# Substitutions in a minibinder against EPAC-1

The target is Rap guanine nucleotide exchange factor 1 (EPAC-1) from *Caenorhabditis elegans*.

Target sequence: CGYSVMAGKAEKILEYVLETRIDALGDDISELDVFVEDFILTHDAFMPDNTVCNFLKSYYFRTPYRATRDSITDSCTEEVRCKRRVVQFVYVWCSLLRVNFFLNPVTNSFVEELFCHVIDDRKRLGGMEDILTRIGSIR

Starting minibinder sequence: DPEEWIKLWEEALRLDPEDPIALMRLAQAYLFKGQHDRALDVLEKALSIDPDDPYVWWFMGYVYRRMGRLEKAAEHFERAVELAPDDEGYLQFLARVYEELGRKEEAEKLYRRARELK

Folding the sequences together gives this model.
Amino acid sequence: CGYSVMAGKAEKILEYVLETRIDALGDDISELDVFVEDFILTHDAFMPDNTVCNFLKSYYFRTPYRATRDSITDSCTEEVRCKRRVVQFVYVWCSLLRVNFFLNPVTNSFVEELFCHVIDDRKRLGGMEDILTRIGSIR
Amino acid sequence: DPEEWIKLWEEALRLDPEDPIALMRLAQAYLFKGQHDRALDVLEKALSIDPDDPYVWWFMGYVYRRMGRLEKAAEHFERAVELAPDDEGYLQFLARVYEELGRKEEAEKLYRRARELK
Repeated sequence: CGYSVMAGKAEKILEYVLETRIDALGDDISELDVFVEDFILTHDAFMPDNTVCNFLKSYYFRTPYRATRDSITDSCTEEVRCKRRVVQFVYVWCSLLRVNFFLNPVTNSFVEELFCHVIDDRKRLGGMEDILTRIGSIR
Repeated sequence: DPEEWIKLWEEALRLDPEDPIALMRLAQAYLFKGQHDRALDVLEKALSIDPDDPYVWWFMGYVYRRMGRLEKAAEHFERAVELAPDDEGYLQFLARVYEELGRKEEAEKLYRRARELK
């Protein structure tokens, strides 16, 4: 109960990471953002793995409702950006934990689920090729 | 708010002062808040209860690295690797600290060893 309420508050921190920190990480990052690294290594104090994965899945499927502001193209770009952010976060998460990430059935199962979603979305969304490459490289 | 999470785990430790899960969670919360000395205090208590837990040694190494105490970080990461020599993650963290210390040949040996694990 208390842990679940605190996990809800921690979702705001995870959202912050996705919105502001994860885009700055490149393909070959040798220096990780310390805030991102700290969050990944300490999140168990605030947020169970299953709750992290559920939030990431929810964020992955976001369809930003701002198409009427600028253009429909901006809406599609934002949808793909959300997906890219999730895959990049999982890539960093796996890279930090390696064996422990794959031994955990929750996170291991989530990677397989996410891979399937990326494949499906590639069929209807342009700009998914870098995302597909990144999720495939986690294996 | 990190302060609320600290209070939660402090309360858990009042009920069971040697709960290894609560000790680790409190240390994690202290680290996230940047209270590195407090994190180390809690981790030392965890080691007094179970001195052969490689995860605690490794996490102390990470805290020392965040403090800029790279030689202390290496010492603790080395202990974690001794206790779990086939943990790819522990090898990678030790190698990263060796690189930061300018010990590039030792870092490369560890990166190679990590790559050879499945």

All structures and effects on binding described here are computational predictions, not measurements.

## 1. R96V

With R96V, in binder helix 6, the modelled interaction is about as strong as in the starting design. The arginine forms a salt bridge with target E37, whereas the short, nonpolar valine rests against target I29 and S30. Binder F93 also reaches target I29, so new packing may offset the lost charge pair. The starting design remains the template, the best design so far and the basis for the next candidate.

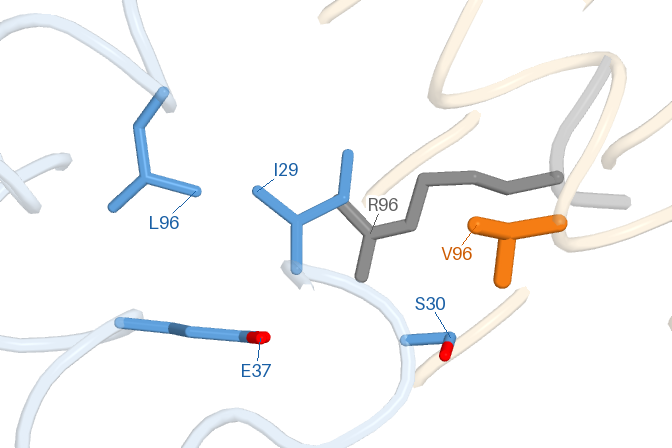
R96V beside target I29, S30, E37 and L96, with the old side chain in gray, the new one in orange and target residues in blue. Dashes in these pictures mark polar contacts in a single prediction; only those that persist from model to model count as bonds in the text.

## 2. L31I

The substitution L31I, in helix 2, leaves the modelled interaction essentially unchanged. Leucine and isoleucine both lie against target T42, suggesting that this contact tolerates different branching in a hydrophobic side chain of the same size. The template keeps its leucine.

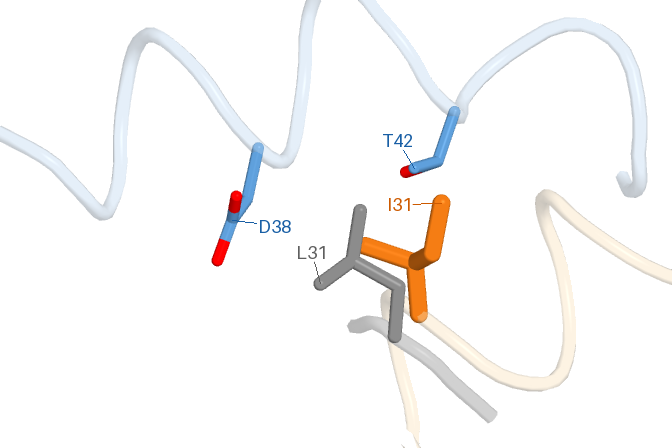
L31I with target D38 and T42.

## 3. R66Q

R66Q, in helix 4, makes the modelled interaction much weaker. In the template, the arginine contacts target V34 and D38 and forms a salt bridge with the latter. Glutamine is shorter and neutral, and the candidate cannot be placed reliably on the target. The missing charge pair is a plausible cause, although no new contacts can be inspected.

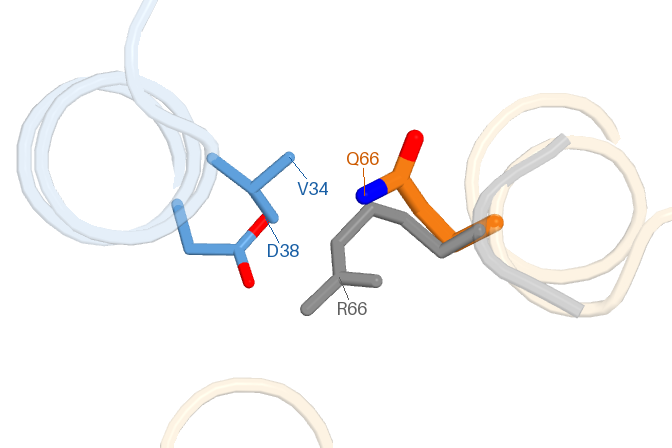
R66Q with target V34 and D38.

## 4. Q28R

When Q28R is introduced into helix 2, the modelled interaction gets stronger. The glutamine hydrogen-bonds to the backbone of target L41 and touches T42. Arginine keeps that bond, lies along target L41 and L97, and adds a salt bridge to D44. Its long aliphatic stem and charged tip appear to suit a site where leucines adjoin an acidic residue.

The binder also shifts: its R25 now pairs with target D44, and its W5 leaves target M6 and F46 for D44 and A45. This candidate becomes the template.

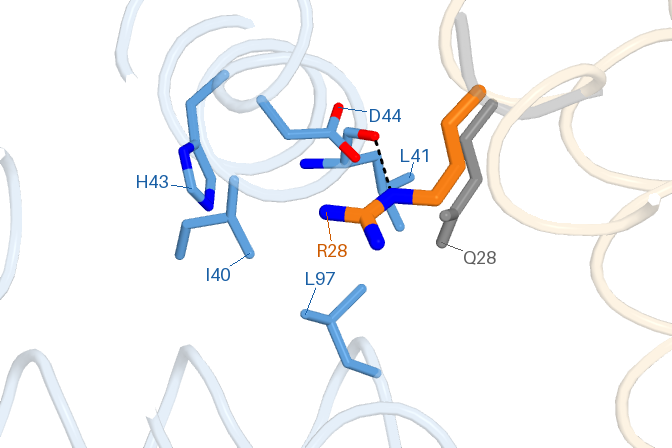
Q28R among target I40, L41, H43, D44 and L97, with the previous binder superimposed on the new pose.

## 5. L31F and Q92S

Combining L31F in helix 2 with Q92S in helix 6 greatly weakens the modelled interaction. Beforehand, binder L31 touches target T42 and binder Q92 touches target S30; afterwards, no dependable arrangement of the complex emerges. Phenylalanine may be too bulky where leucine and isoleucine fit, or serine too short to reach the target loop. The two effects cannot be separated, and neither substitution is kept.

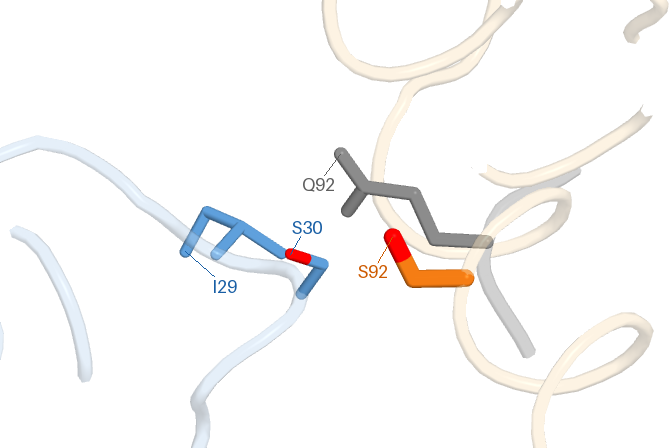
Q92S with target I29 and S30.

## 6. F59Y and R65F

This candidate carries F59Y and R65F, both in helix 4, and its modelled interaction is far weaker. Tyrosine 59 retains the phenylalanine's packing against target L41 and adds a hydrogen bond to its backbone. Binder R28, however, loses its own bond to that backbone, which suggests competition between the two donors.

At binder position 65, arginine only grazes target V34 and E37, and phenylalanine finds no consistent partner. The salt bridge from binder R25 to target D49 also disappears. Either substitution could be responsible, and the template stands.

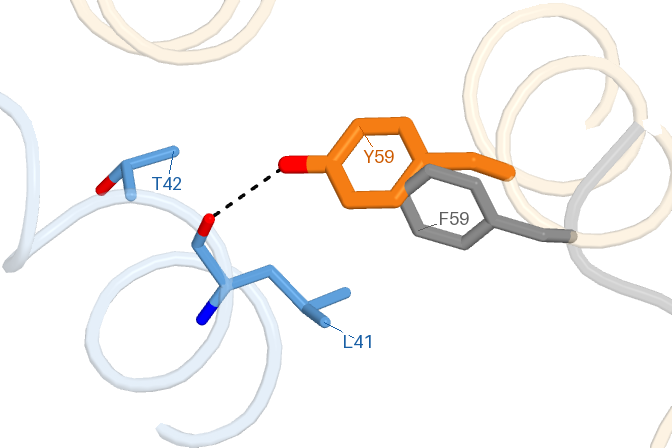
F59Y with target L41 and T42.

## 7. M24W and Q92K

Together, M24W in helix 2 and Q92K in helix 6 strengthen the modelled interaction. Methionine 24 contacts target N100, while the broad tryptophan ring covers both N100 and L97. Binder position 92 exchanges packing on target S30 for a glancing contact with D28, and binder R28 gains a hydrogen bond to the backbone of target I40.

The added hydrophobic packing is an appealing explanation, but lysine's charge near an acidic loop may contribute too. Both substitutions enter the template.

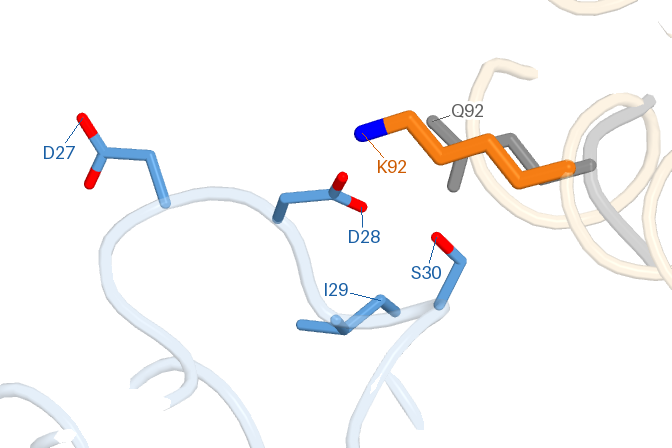
Q92K with target D27, D28, I29 and S30.

## 8. W24M and Y62F

Pairing the reversion W24M with Y62F, in helix 4, leaves the modelled interaction much weaker. The candidate has no well-defined pose, so only the template offers clues. There, binder W24 covers target L97 and N100, while binder Y62 packs against target E37 and L41 and hydrogen-bonds to both the backbone and side chain of D38.

Phenylalanine lacks the hydroxyl needed for those bonds. Because earlier designs adopt a clear pose with methionine 24, the hydroxyl's loss is a reasonable suspect, though it is not tested alone. The template is retained.

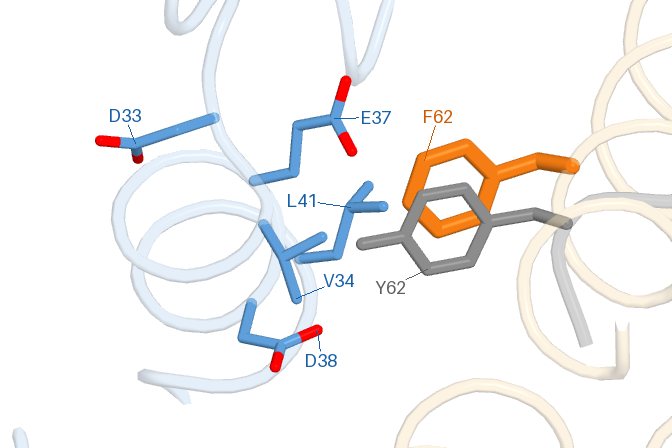
Y62F with target D33, V34, E37, D38 and L41.

## 9. W24I and G89V

With W24I in helix 2 and G89V in helix 6, the modelled interaction weakens sharply. Isoleucine 24 loses the tryptophan's contact with target L97 and scarcely reaches N100. Valine 89 packs against target R98, which glycine only brushes.

Elsewhere, binder R28 loses its bond to target I40, and binder R25 its salt bridge to target D49. A large ring at position 24 may help seat this part of the helix, although the valine could also disturb the fit. Both substitutions are discarded.

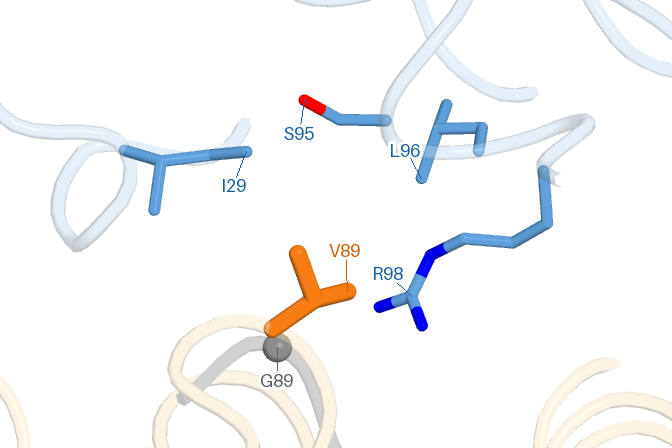
G89V with target I29, S95, L96 and R98.

## 10. W24M and D87N

W24M, now accompanied by the loop substitution D87N, gives a far weaker modelled interaction. The binder loses the ring that covers target L97 and N100, along with the negative charge that pairs with target R98. Asparagine resembles aspartate in shape but cannot form that salt bridge. The candidate's placement is too uncertain to interpret, and either loss may matter. The template does not change.

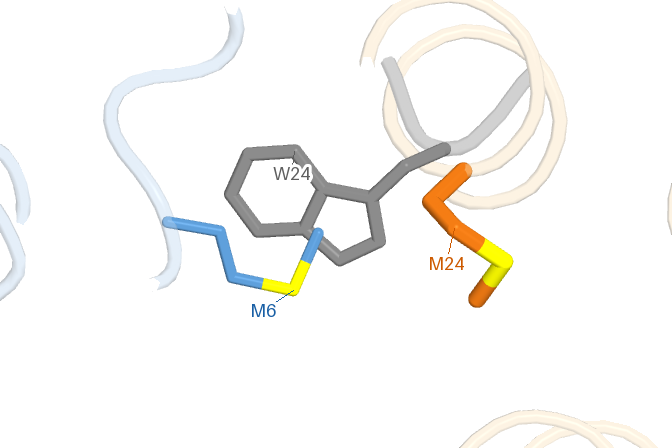
W24M with target M6, the previous binder overlaid on the new pose.

## 11. R25D and R66N

Introducing R25D in helix 2 and R66N in helix 4 weakens the modelled interaction severely. In the template, binder R25 forms salt bridges with target D44 and D49, and binder R66 with target D38. Aspartate 25 would face like charges, while asparagine 66 is short and neutral. No convincing complex results, consistent with this acidic surface favoring positive partners. The template keeps both arginines.

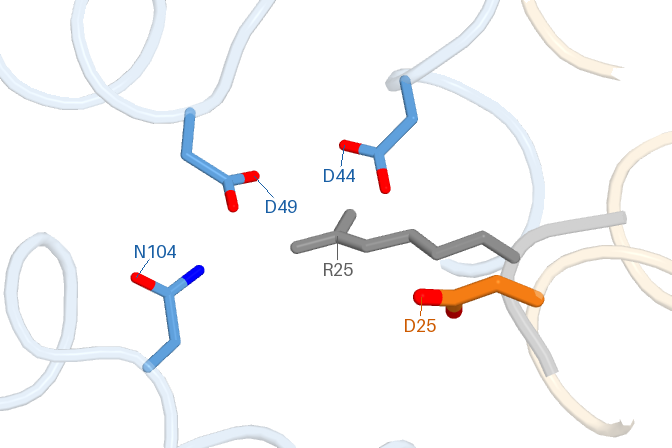
R25D with target D44, D49 and N104.

## 12. I21Y and G89L

After I21Y in helix 2 and G89L in helix 6, the modelled interaction gets slightly stronger. Tyrosine 21 lies against target N100, which isoleucine hardly reaches. Leucine 89 packs against target L96 and R98, replacing glycine's marginal contact with R98. Binder W5 also gains a hydrogen bond to target D44.

Both larger side chains seem to fill spare room, though their individual shares are unknown. The tolerance of leucine suggests that candidate 9 does not suffer simply from losing glycine. The pair is carried into the template.

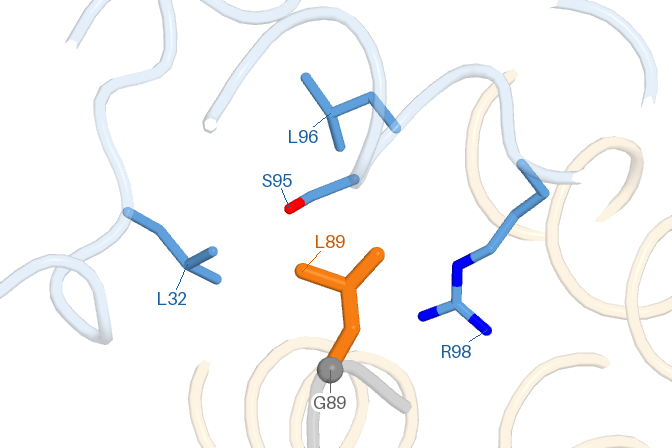
G89L with target L32, S95, L96 and R98.

## 13. W24L and D87W

The candidate bearing W24L and D87W shows a much weaker modelled interaction. Leucine 24 gives up target L97 and only skims N100, with which binder Y21 also loses contact. Tryptophan 87 packs against target S95 and R98 and hydrogen-bonds to the S95 backbone, but sacrifices the aspartate's salt bridge to R98.

These additions, and new contacts from binder D1 to target Y3 and A45, apparently fail to make up for the losses. Neither substitution is adopted.

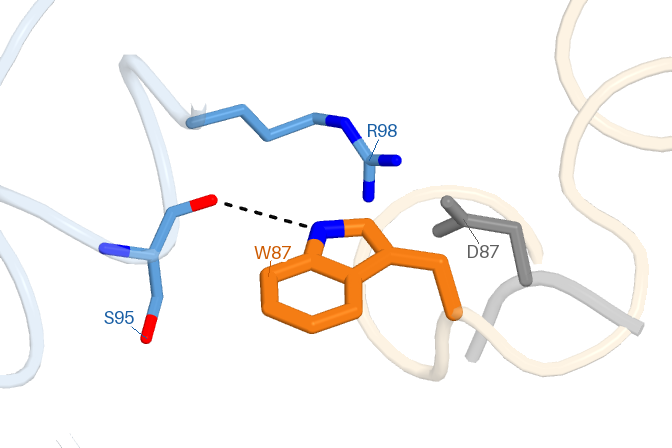
D87W with target S95 and R98.

## 14. K92Y

K92Y, in helix 6, makes the modelled interaction weaker. In the current template, the lysine hydrogen-bonds to the backbone and side chain of target S30 and lies against S30 and L32. Tyrosine contacts target I29 and S30 without those bonds, and binder F93 and R96 both lose their packing on target L32.

Although binder R65 gains a salt bridge to target E37, the flexible lysine appears to fit this loop better than a rigid ring does, and it is retained.

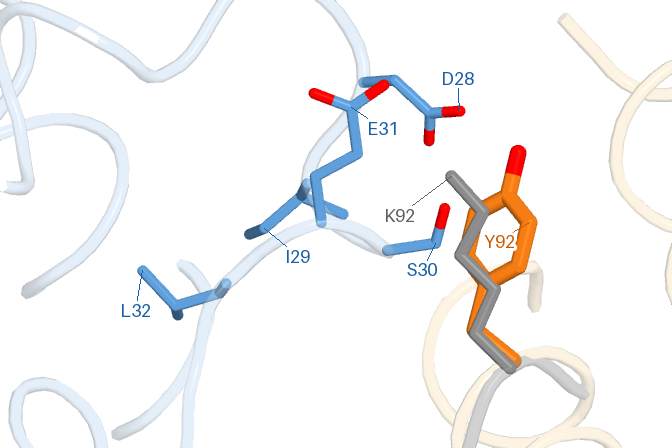
K92Y with target D28, I29, S30, E31 and L32.

## The resulting design and what the predictions favor

Candidate 12 is the best design overall. It carries I21Y, M24W, Q28R, G89L and Q92K, its interface is predicted with confidence, and its modelled interaction is far stronger than that of the starting design.

Final sequence: DPEEWIKLWEEALRLDPEDPYALWRLARAYLFKGQHDRALDVLEKALSIDPDDPYVWWFMGYVYRRMGRLEKAAEHFERAVELAPDDELYLKFLARVYEELGRKEEAEKLYRRARELK

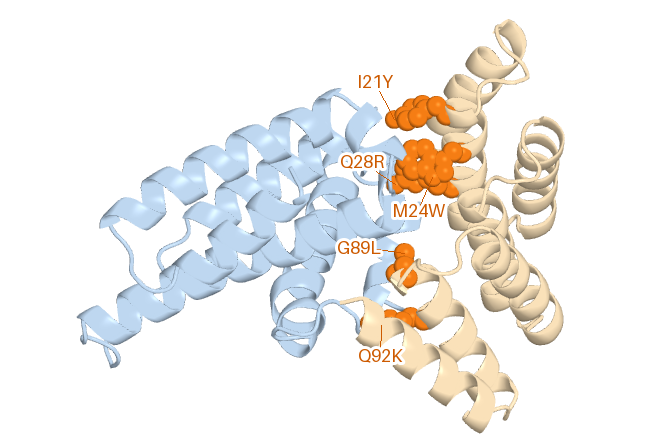
The whole final complex, with the target in pale blue, the binder in pale orange and side chains that differ from the start as orange spheres.

The predictions favor long, positive side chains opposite the target's acidic residues. Binder R25 pairs with target D44 and D49, while binder R28, the one gain traced to a single substitution, combines a salt bridge with packing and backbone hydrogen bonds. Arginine is also favored at binder position 66, though that evidence comes from earlier templates and it is not among the final contacts. Opposite target R98 the preference reverses, and binder D87 supplies a negative charge.

Around the target's leucines, the predictions favor large hydrophobic side chains: binder W24 on target L97, binder W58, F59 and Y62 on target L41, and binder L89 and F93 on target L96. Binder Y62 also offers a hydroxyl to target D38, Y21 extends the packing to target N100, and K92 hydrogen-bonds to target S30. There is some latitude at binder positions 31 and 96, where the starting design tolerates isoleucine and valine, respectively.

The clearest choices to avoid are glutamine at binder position 66 and tyrosine at 92. Paired substitutions argue more tentatively against shrinking W24, reversing the charge of R25, neutralizing D87, removing the hydroxyl of Y62 or adding one to F59. In these predictions, extra contacts tend to help when the existing salt bridges and hydrogen bonds are preserved.